# A nanobody against a bacterial amino acid-binding protein

The nanobody covers a patch of a bacterial amino acid-binding protein made mostly of loops, with short stretches of helix and strand between them. This surface mixes acidic and basic side chains with prolines and other nonpolar residues.

Target sequence: MILKRLSPGFAICKLPADAKLPDWSTQASLFFIARTDDELSIICPQSEVPAEIEASRDWICFRVDGDLDFEEIGVVARVSAPIADAGISLFLVSTHDRDYVLVHADNVTQAIDIYRDNGFTILNEDA

Starting nanobody (VHH, 113 residues): QVQLQESGGGLVQAGGSLRLSCAASGNSIEFYYMGWYRQAPGKEREFVAAISSSGSTEYADSVKGRFTISRDNAKNTVYLQMNSLKPEDTAVYYCASGDKRYWGQGTQVTVSS

Predicted starting complex, target first:
């Protein structure tokens, strides 16, 4: 199984649940937006987020690449469990076709070592 | 777990140049969005420049064309090249991570007219 490290660093932003969706949140080719009763949550390249916006920055995103196996739920467990077992926080976003795992820069070197020890191949986006 | 230390500040005449360095320890800066901020006496700290983990750069309007941020991941260091300095650039310059979790102690830049 291949994890591709995406080139930009990402920010995770919390806005009020009733906030208007900011223009900057949708400028890049990759972003994730979720609105709940509690918040408007935005994940996007951190270079798009204005400096005055309170955000958690320096998240590195890994896209799950390679042939999809028969059981999509098994993929999520395989990419998240080794990191969780090491006590490392992560954010996980699943879309129709892909899964994305975000790990904070504080933990990325350790996370990469854990993934490699668990049979994953880590590639940079340009690979 | 990153410790940051700025250096390279000093006194310079208007029109001159300085190069600031931000040496990191405790962890690699390879995955961090890094930035420079400055604070003049009695003013709020303001954004100067930033560089992403992929090398993309951003500048405050007041310094565009005069300042250049760069990174050397092998030396675990971020740089700010400051050219065509003006008295209004006088401030303490701070290096920080993108989420402002880790800050250096600052280096004084004084530009005399």
């Amino acid at each position: 199984m291949i994890l591709k490290r995406l080139s930009p660093g990402f920010a995770i932003c919390k806005l009020p649940a009733d906030a208007k969706l900011p223009d900057w949140s949708t400028q890049a080719s990759l972003f994730f937006i979720a609105r709940t009763d509690d918040e408007l949550s935005i994940i996007c390249p951190q270079s798009e987020v204005p400096a005055e916006i309170e955000a958690s920055r320096d998240w590195i995103c890994f896209r799950v690449d390679g042939d999809l196996d028969f059981e999509e739920i098994g993929v999520v467990a395989r990419v998240s469990a080794p990191i969780a077992d090491a006590g490392i926080s992560l954010f996980l976003v699943s879309t129709h076709d892909r899964d994305y795992v975000l790990v904070h820069a504080d933990n990325v070197t350790q996370a990469i070592d854990i993934y490699r020890d668990n049979g994953f191949t880590i590639l940079n986006e340009d690979a | 777990q990153v410790q940051l230390q700025e250096s390279g500040g000093g006194l310079v005449q208007a029109g001159g140049s300085l190069r600031l360095s931000c040496a990191a320890s405790g962890n690699s800066i390879e995955f961090y969005y890094m930035g420079w901020y400055r604070q003049a006496p009695g003013k709020e700290r303001e954004f100067v420049a930033a560089i992403s983990s992929s090398g993309s750069t951003e500048y405050a309007d007041s310094v565009k064309g005069r300042f250049t941020i760069s990174r050397d991941n092998a030396k675990n260091t971020v740089y700010l090249q400051m050219n065509s300095l003006k008295p209004e650039d006088t401030a303490v310059y701070y290096c920080a991570s993108g989420d402002k979790r880790y800050w250096g102690q600052g280096t004084q830049v004084t530009v005399s007219s």

Nanobody residues are numbered sequentially along the chain, without an antibody numbering scheme. All structures and all effects of sequence changes come from computer predictions, not from measurement. Each variant is built on and compared with the template, meaning the best design so far. The first template is the starting nanobody, for which no reliable binding pose is predicted.

## S53I/S54D

Replacing these adjacent CDR2 serines is predicted to be advantageous, and the variant becomes the template. The nanobody now takes a defined pose. Its I53 lies against target G9 and Q46, with a hydrogen bond from its own backbone to Q46, while its D54 only grazes target S7 and P8. The larger side chains may help seat CDR2 against this loop, but their separate contributions are unknown.

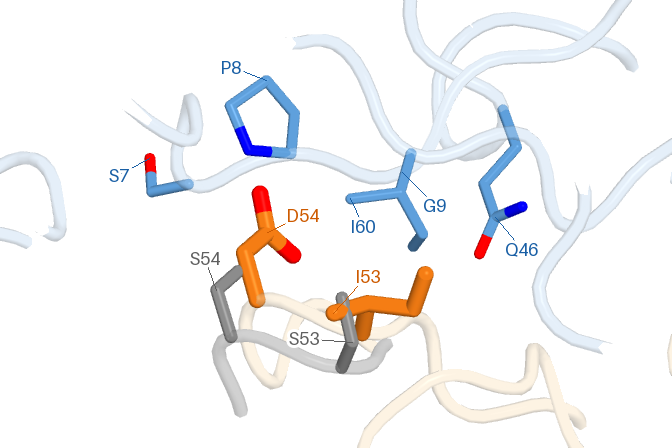
S53I/S54D near target S7, P8, G9, Q46 and I60, with old side chains in gray, new ones in orange and target residues in blue. Only one of the repeated predictions is pictured each time, with dashes for its possible hydrogen bonds; the description keeps to bonds found in a majority of the models.

## D54V

Valine at CDR2 position 54 is predicted to be tolerated, with no real gain, so the template keeps D54. The valine rests against target S7, which aspartate only brushes. Nanobody G98 gains a backbone hydrogen bond to target D58, but S52 and I53 lose their contacts with target Q46. These changes may offset each other, and a negative charge does not appear essential here.

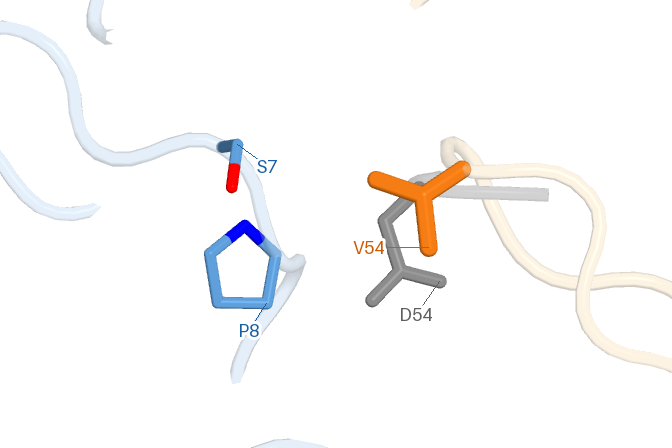
D54V beside target S7 and P8.

## D54H/E58Y

This pair of CDR2 replacements is predicted to be severely damaging and is dropped. No reliable pose remains. In the template, nanobody E58 contacts target A51 and hydrogen-bonds to its backbone, despite the nearby negative charge of target E52, while D54 makes only a glancing contact. Losing the glutamate's interactions is a plausible cause, but the histidine could also be responsible.

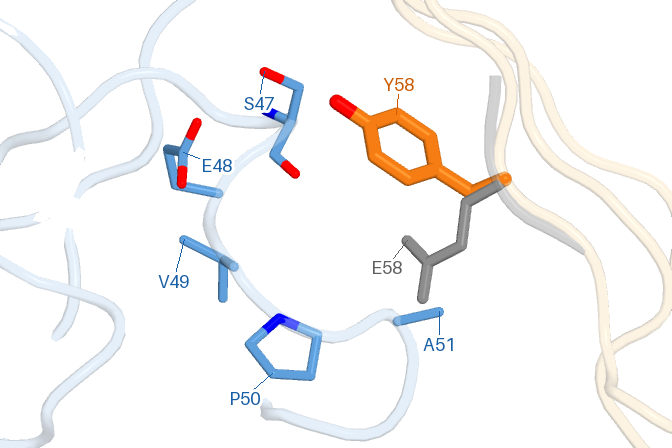
E58Y with the variant laid onto the template's pose, near target S47, E48, V49, P50 and A51.

## N27Q

Lengthening this CDR1 amide is predicted to be neutral, and the template is unchanged. Asparagine and glutamine both just skim target A105 and D106. The position seems too peripheral for an extra methylene group to matter.

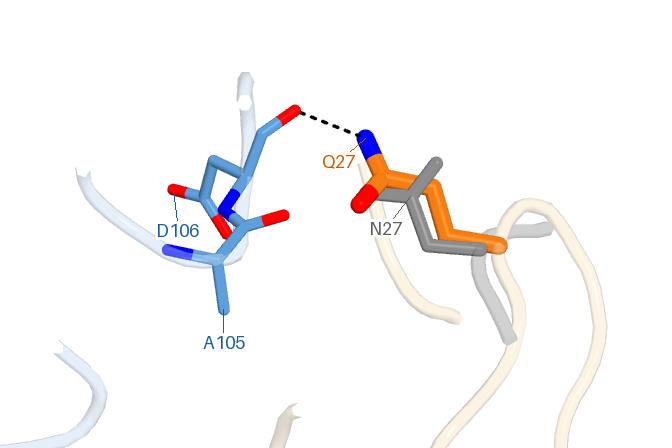
N27Q beside target A105 and D106.

## D99N

In CDR3, D99N is predicted to be damaging and is not kept. The template's D99 lies against target R57 and hydrogen-bonds to both the R57 backbone and target H104. With asparagine, the model no longer places the nanobody with confidence. The amide keeps aspartate's size but changes its charge and hydrogen-bonding pattern, which suggests that the carboxylate is useful even with acidic target D58 close by.

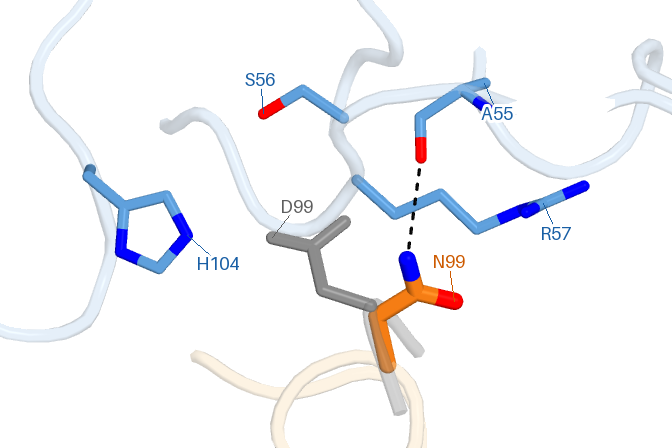
D99N near target A55, S56, R57 and H104.

## F31Y/D99N

Combining F31Y in CDR1 with D99N is also predicted to be damaging, so the template stands. Again the pose is uncertain. In the template, nanobody F31 sits among target R5, I60, A105 and V108, a largely nonpolar site suited to an aromatic ring. D99N alone is enough to unsettle the pose, so this variant shows only that the tyrosine does not rescue it.

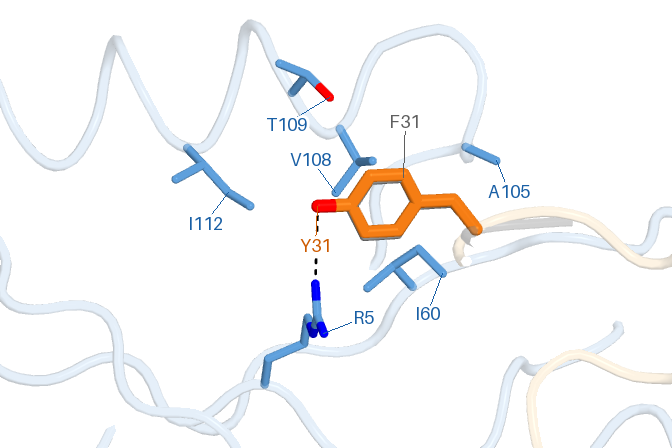
F31Y among target R5, I60, A105, V108, T109 and I112.

## S56K

Lysine at CDR2 position 56 is predicted to be advantageous, making S53I/S54D/S56K the template. The serine hardly reaches target S47, whereas the longer lysine lies against it. A positive charge may also suit this helix, which carries target E48. Nearby, nanobody I53 gains contact with target P8 and no longer presses against Q46.

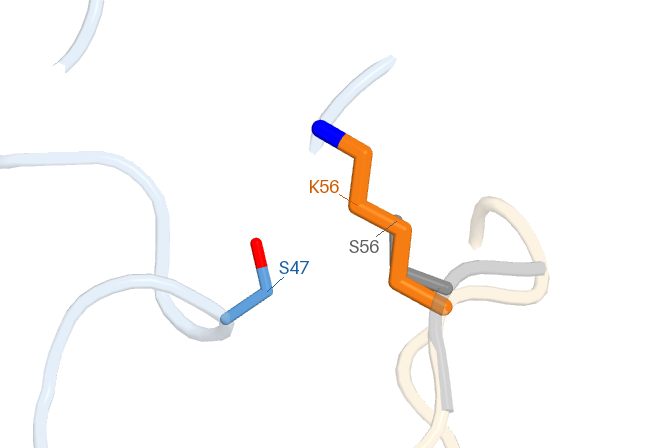
S56K beside target S47.

## D99E

The conservative CDR3 replacement D99E is predicted to be strongly damaging and is discarded. Both acids contact target R57, so the local contacts do not explain the result. Elsewhere, nanobody Y32 loses its hydrogen bond to the backbone of target D106 and I53 leaves target P8, although E30 gains a salt bridge with target R5. The longer side chain may shift the whole nanobody. Taken with D99N, this suggests that both length and charge matter here.

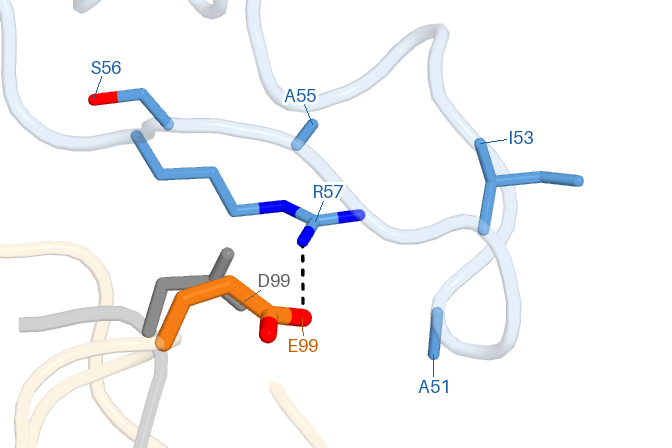
D99E near target A51, I53, A55, S56 and R57.

## F31Y

On its own, F31Y is predicted to be tolerated but no improvement, and F31 stays. The tyrosine keeps the ring's contacts with target R5, I60, A105 and V108 and adds a hydrogen bond to R5. The ring probably does the useful work, since the added bond brings no evident benefit. This also points to D99N as the harmful part of the earlier pair.

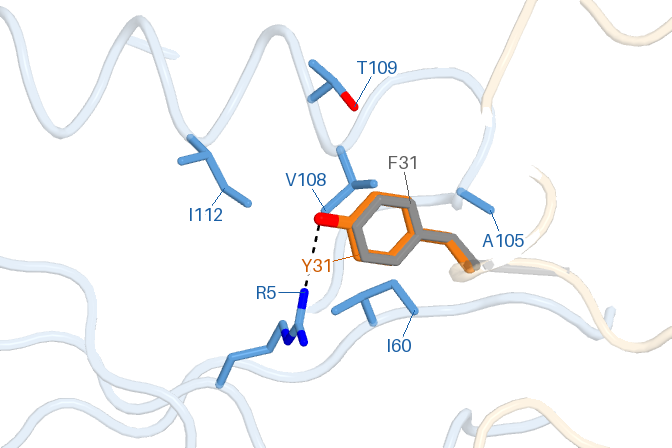
F31Y among target R5, I60, A105, V108, T109 and I112.

## D54S

Restoring the original serine at position 54 is predicted to be highly damaging, so D54 is retained. In this template the aspartate rests against target P8, while serine makes no consistent contact with the target. Nanobody Y33 also loses contact with target R57. Because valine is tolerated in the earlier template, the position may need enough bulk to reach the target loop more than it needs a charge.

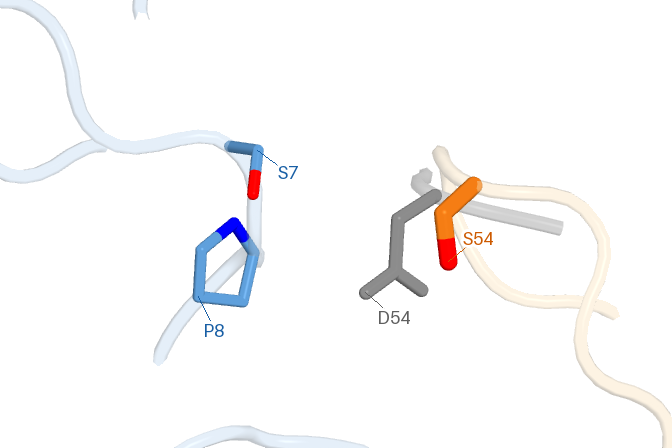
D54S beside target S7 and P8.

## I53D

Aspartate at CDR2 position 53 is predicted to be strongly advantageous, and S53D/S54D/S56K becomes the template. Isoleucine lies against target P8 and G9 and bonds to Q46 only through its backbone. Aspartate keeps the P8 contact while hydrogen-bonding to Q46 and to the backbone of G9. A short carboxylate seems well matched to these polar groups, which a hydrocarbon side chain cannot satisfy. Nanobody D99 gains a backbone hydrogen bond to target D58, though its contact with target R57 and that of F31 with target A105 are lost.

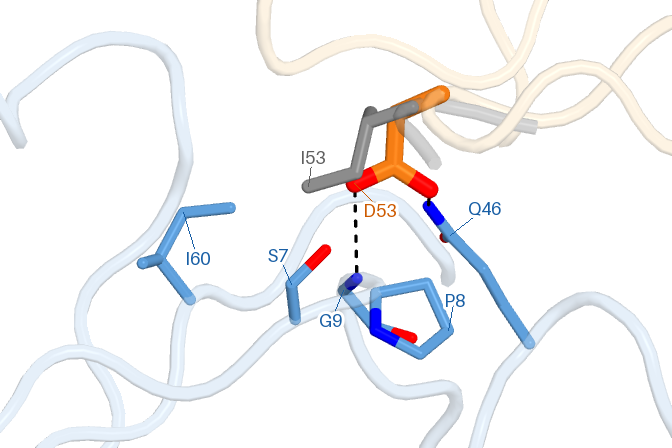
I53D near target S7, P8, G9, Q46 and I60.

## D53Y

Tyrosine at the same position is predicted to be very damaging and is not adopted. It spreads across target S7, P8, G9 and I60 and bonds to the L6 backbone, but gives up aspartate's hydrogen bonds to G9 and Q46. Despite some gains elsewhere, nanobody Y32, Y33 and F47 lose contact with target D58, R57 and A51, respectively. The ring may gain local contact at the cost of displacing the rest of the interface.

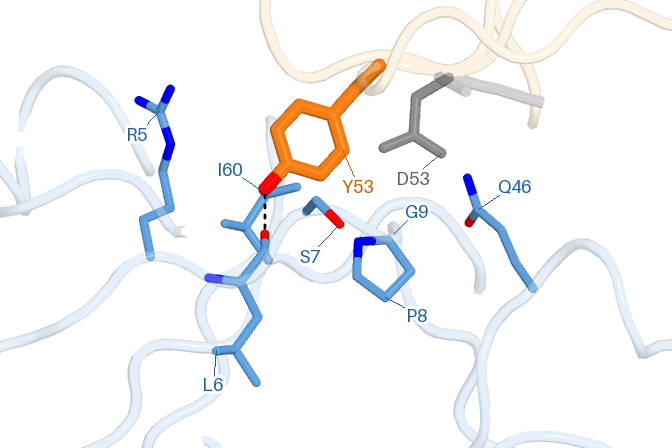
D53Y near target R5, L6, S7, P8, G9, Q46 and I60.

## D53E/E58I

Together, these CDR2 replacements are predicted to be severely damaging, leaving the template as it is. Nanobody E53 reproduces aspartate's contacts with target P8, G9 and Q46, although neighboring D54 slips off P8. At position 58, glutamate lies against target P50 and A51 and bonds to the A51 backbone. Isoleucine cannot make that side-chain bond and only brushes target S47, V49 and A51. This is the more visible loss, but neither replacement is tested alone.

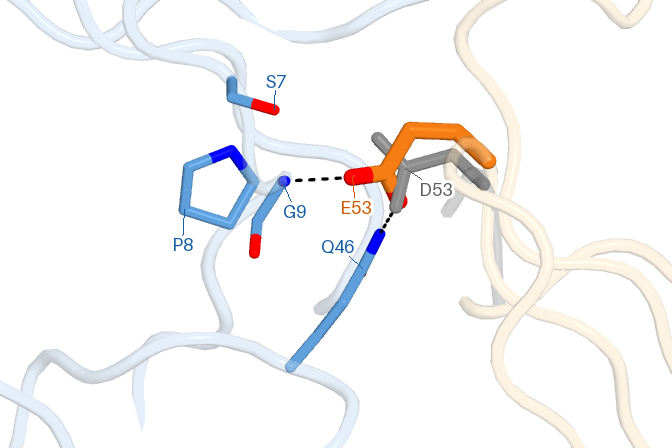
D53E near target S7, P8, G9 and Q46.

## E58R

Reversing the charge at nanobody position 58 is predicted to be strongly damaging, and E58 stays. Arginine removes the like-charge pairing with target E52, keeps contact with P50 and hydrogen-bonds to the backbone of target S47, E48 and V49. However, it loses both the contact and the hydrogen bond with A51. Glutamate's fit against A51 may matter more than the nearby repulsion, which is consistent with the tyrosine and isoleucine variants.

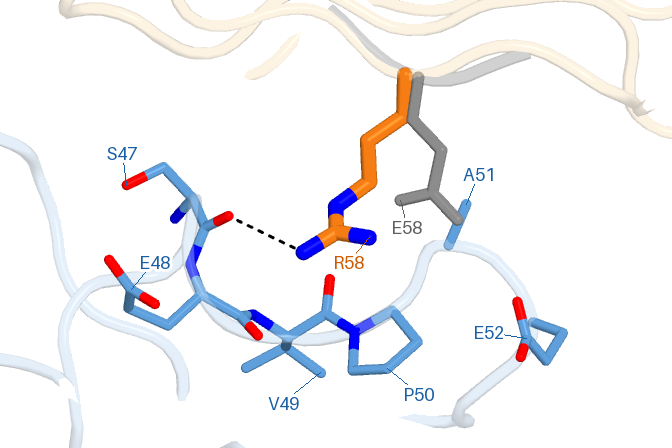
E58R near target S47, E48, V49, P50, A51 and E52.

## S52G/D99W

S52G in CDR2 with D99W in CDR3 is predicted to be highly damaging, and neither is carried forward. Glycine gives up the serine's contact with target S47. Tryptophan lies against target R57 and bonds to Q46, but lacks aspartate's hydrogen bonds to target H104 and D58. Nanobody Y33 and F47 also lose contacts, while E30 and D53 form salt bridges with target R5, suggesting a shifted pose. The result agrees with the sensitivity of position 99, though the glycine may contribute.

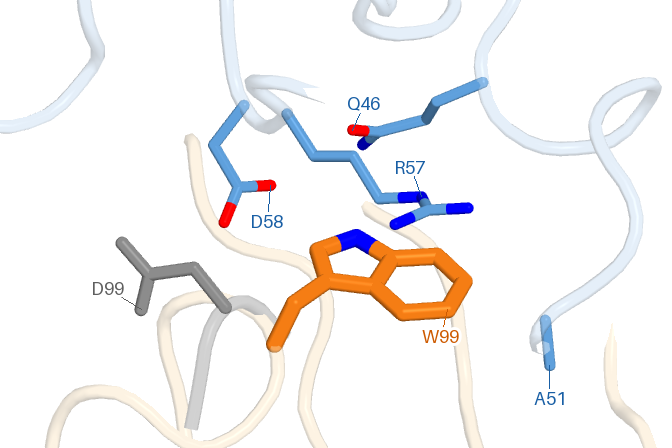
D99W with the template laid onto the variant's pose, near target Q46, A51, R57 and D58.

## D53K

A positive charge at position 53 is predicted to be very damaging, so the template keeps its aspartate. Lysine contacts target G9 and I60 and bonds to the backbone of L6 and S7, abandoning the hydrogen bonds to G9 and Q46. Nanobody E58 no longer rests against target A51, and G98 and D99 lose their backbone bonds to target D58. Like tyrosine, this long side chain appears to find new partners while disturbing distant contacts.

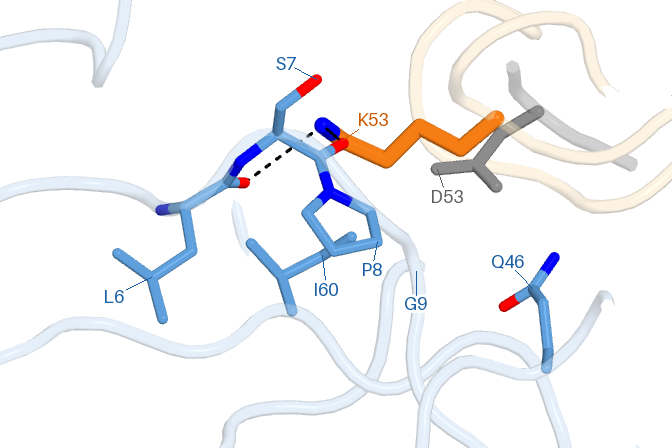
D53K near target L6, S7, P8, G9, Q46 and I60.

## The final design

The best design is S53D/S54D/S56K. It is predicted to be far better than the starting nanobody and has a confidently modelled interface.

Final sequence: QVQLQESGGGLVQAGGSLRLSCAASGNSIEFYYMGWYRQAPGKEREFVAAISDDGKTEYADSVKGRFTISRDNAKNTVYLQMNSLKPEDTAVYYCASGDKRYWGQGTQVTVSS

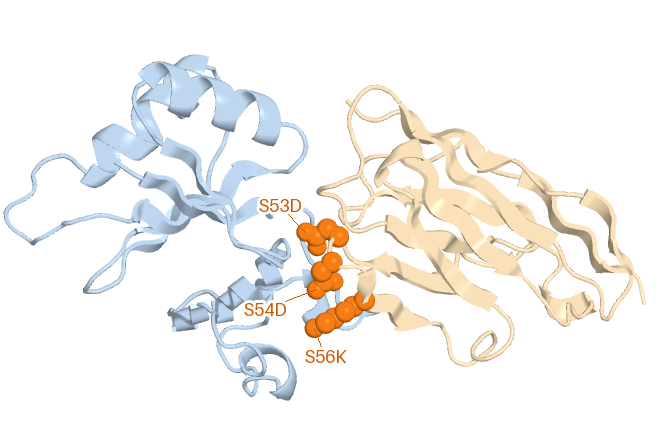
The whole final complex, with the target in pale blue, the nanobody in pale orange and the side chains that differ from the start as orange spheres.

## What the predictions favor against this target

In CDR2, the predictions favor aspartate at position 53, where it hydrogen-bonds to target G9 and Q46. Position 54 does best with a side chain that reaches target S7 or P8, such as aspartate or valine. Lysine is favored over serine at 56, lying against target S47 and, in the final model, forming a salt bridge with target E48. Glutamate is preferred at 58, against target P50 and A51.

In CDR1, either phenylalanine or tyrosine at 31 suits the site formed by target R5, I60 and V108. In CDR3, aspartate is preferred at 99, where it bonds to target H104 and, through its backbone, to target D58. Nanobody Y32, Y33, G98, R101 and Y102 add contacts centered on target R57, D58 and D106, and framework F47 meets target A51, but no variant tests these positions.

The models argue against tyrosine or lysine at 53, serine at 54, arginine at 58, and even conservative replacements at 99. Nanobody E58 and D99 both sit near acidic target residues, yet removing their charge brings no predicted benefit in any variant tried. New contacts are best judged by whether the rest of the modelled interface stays in place.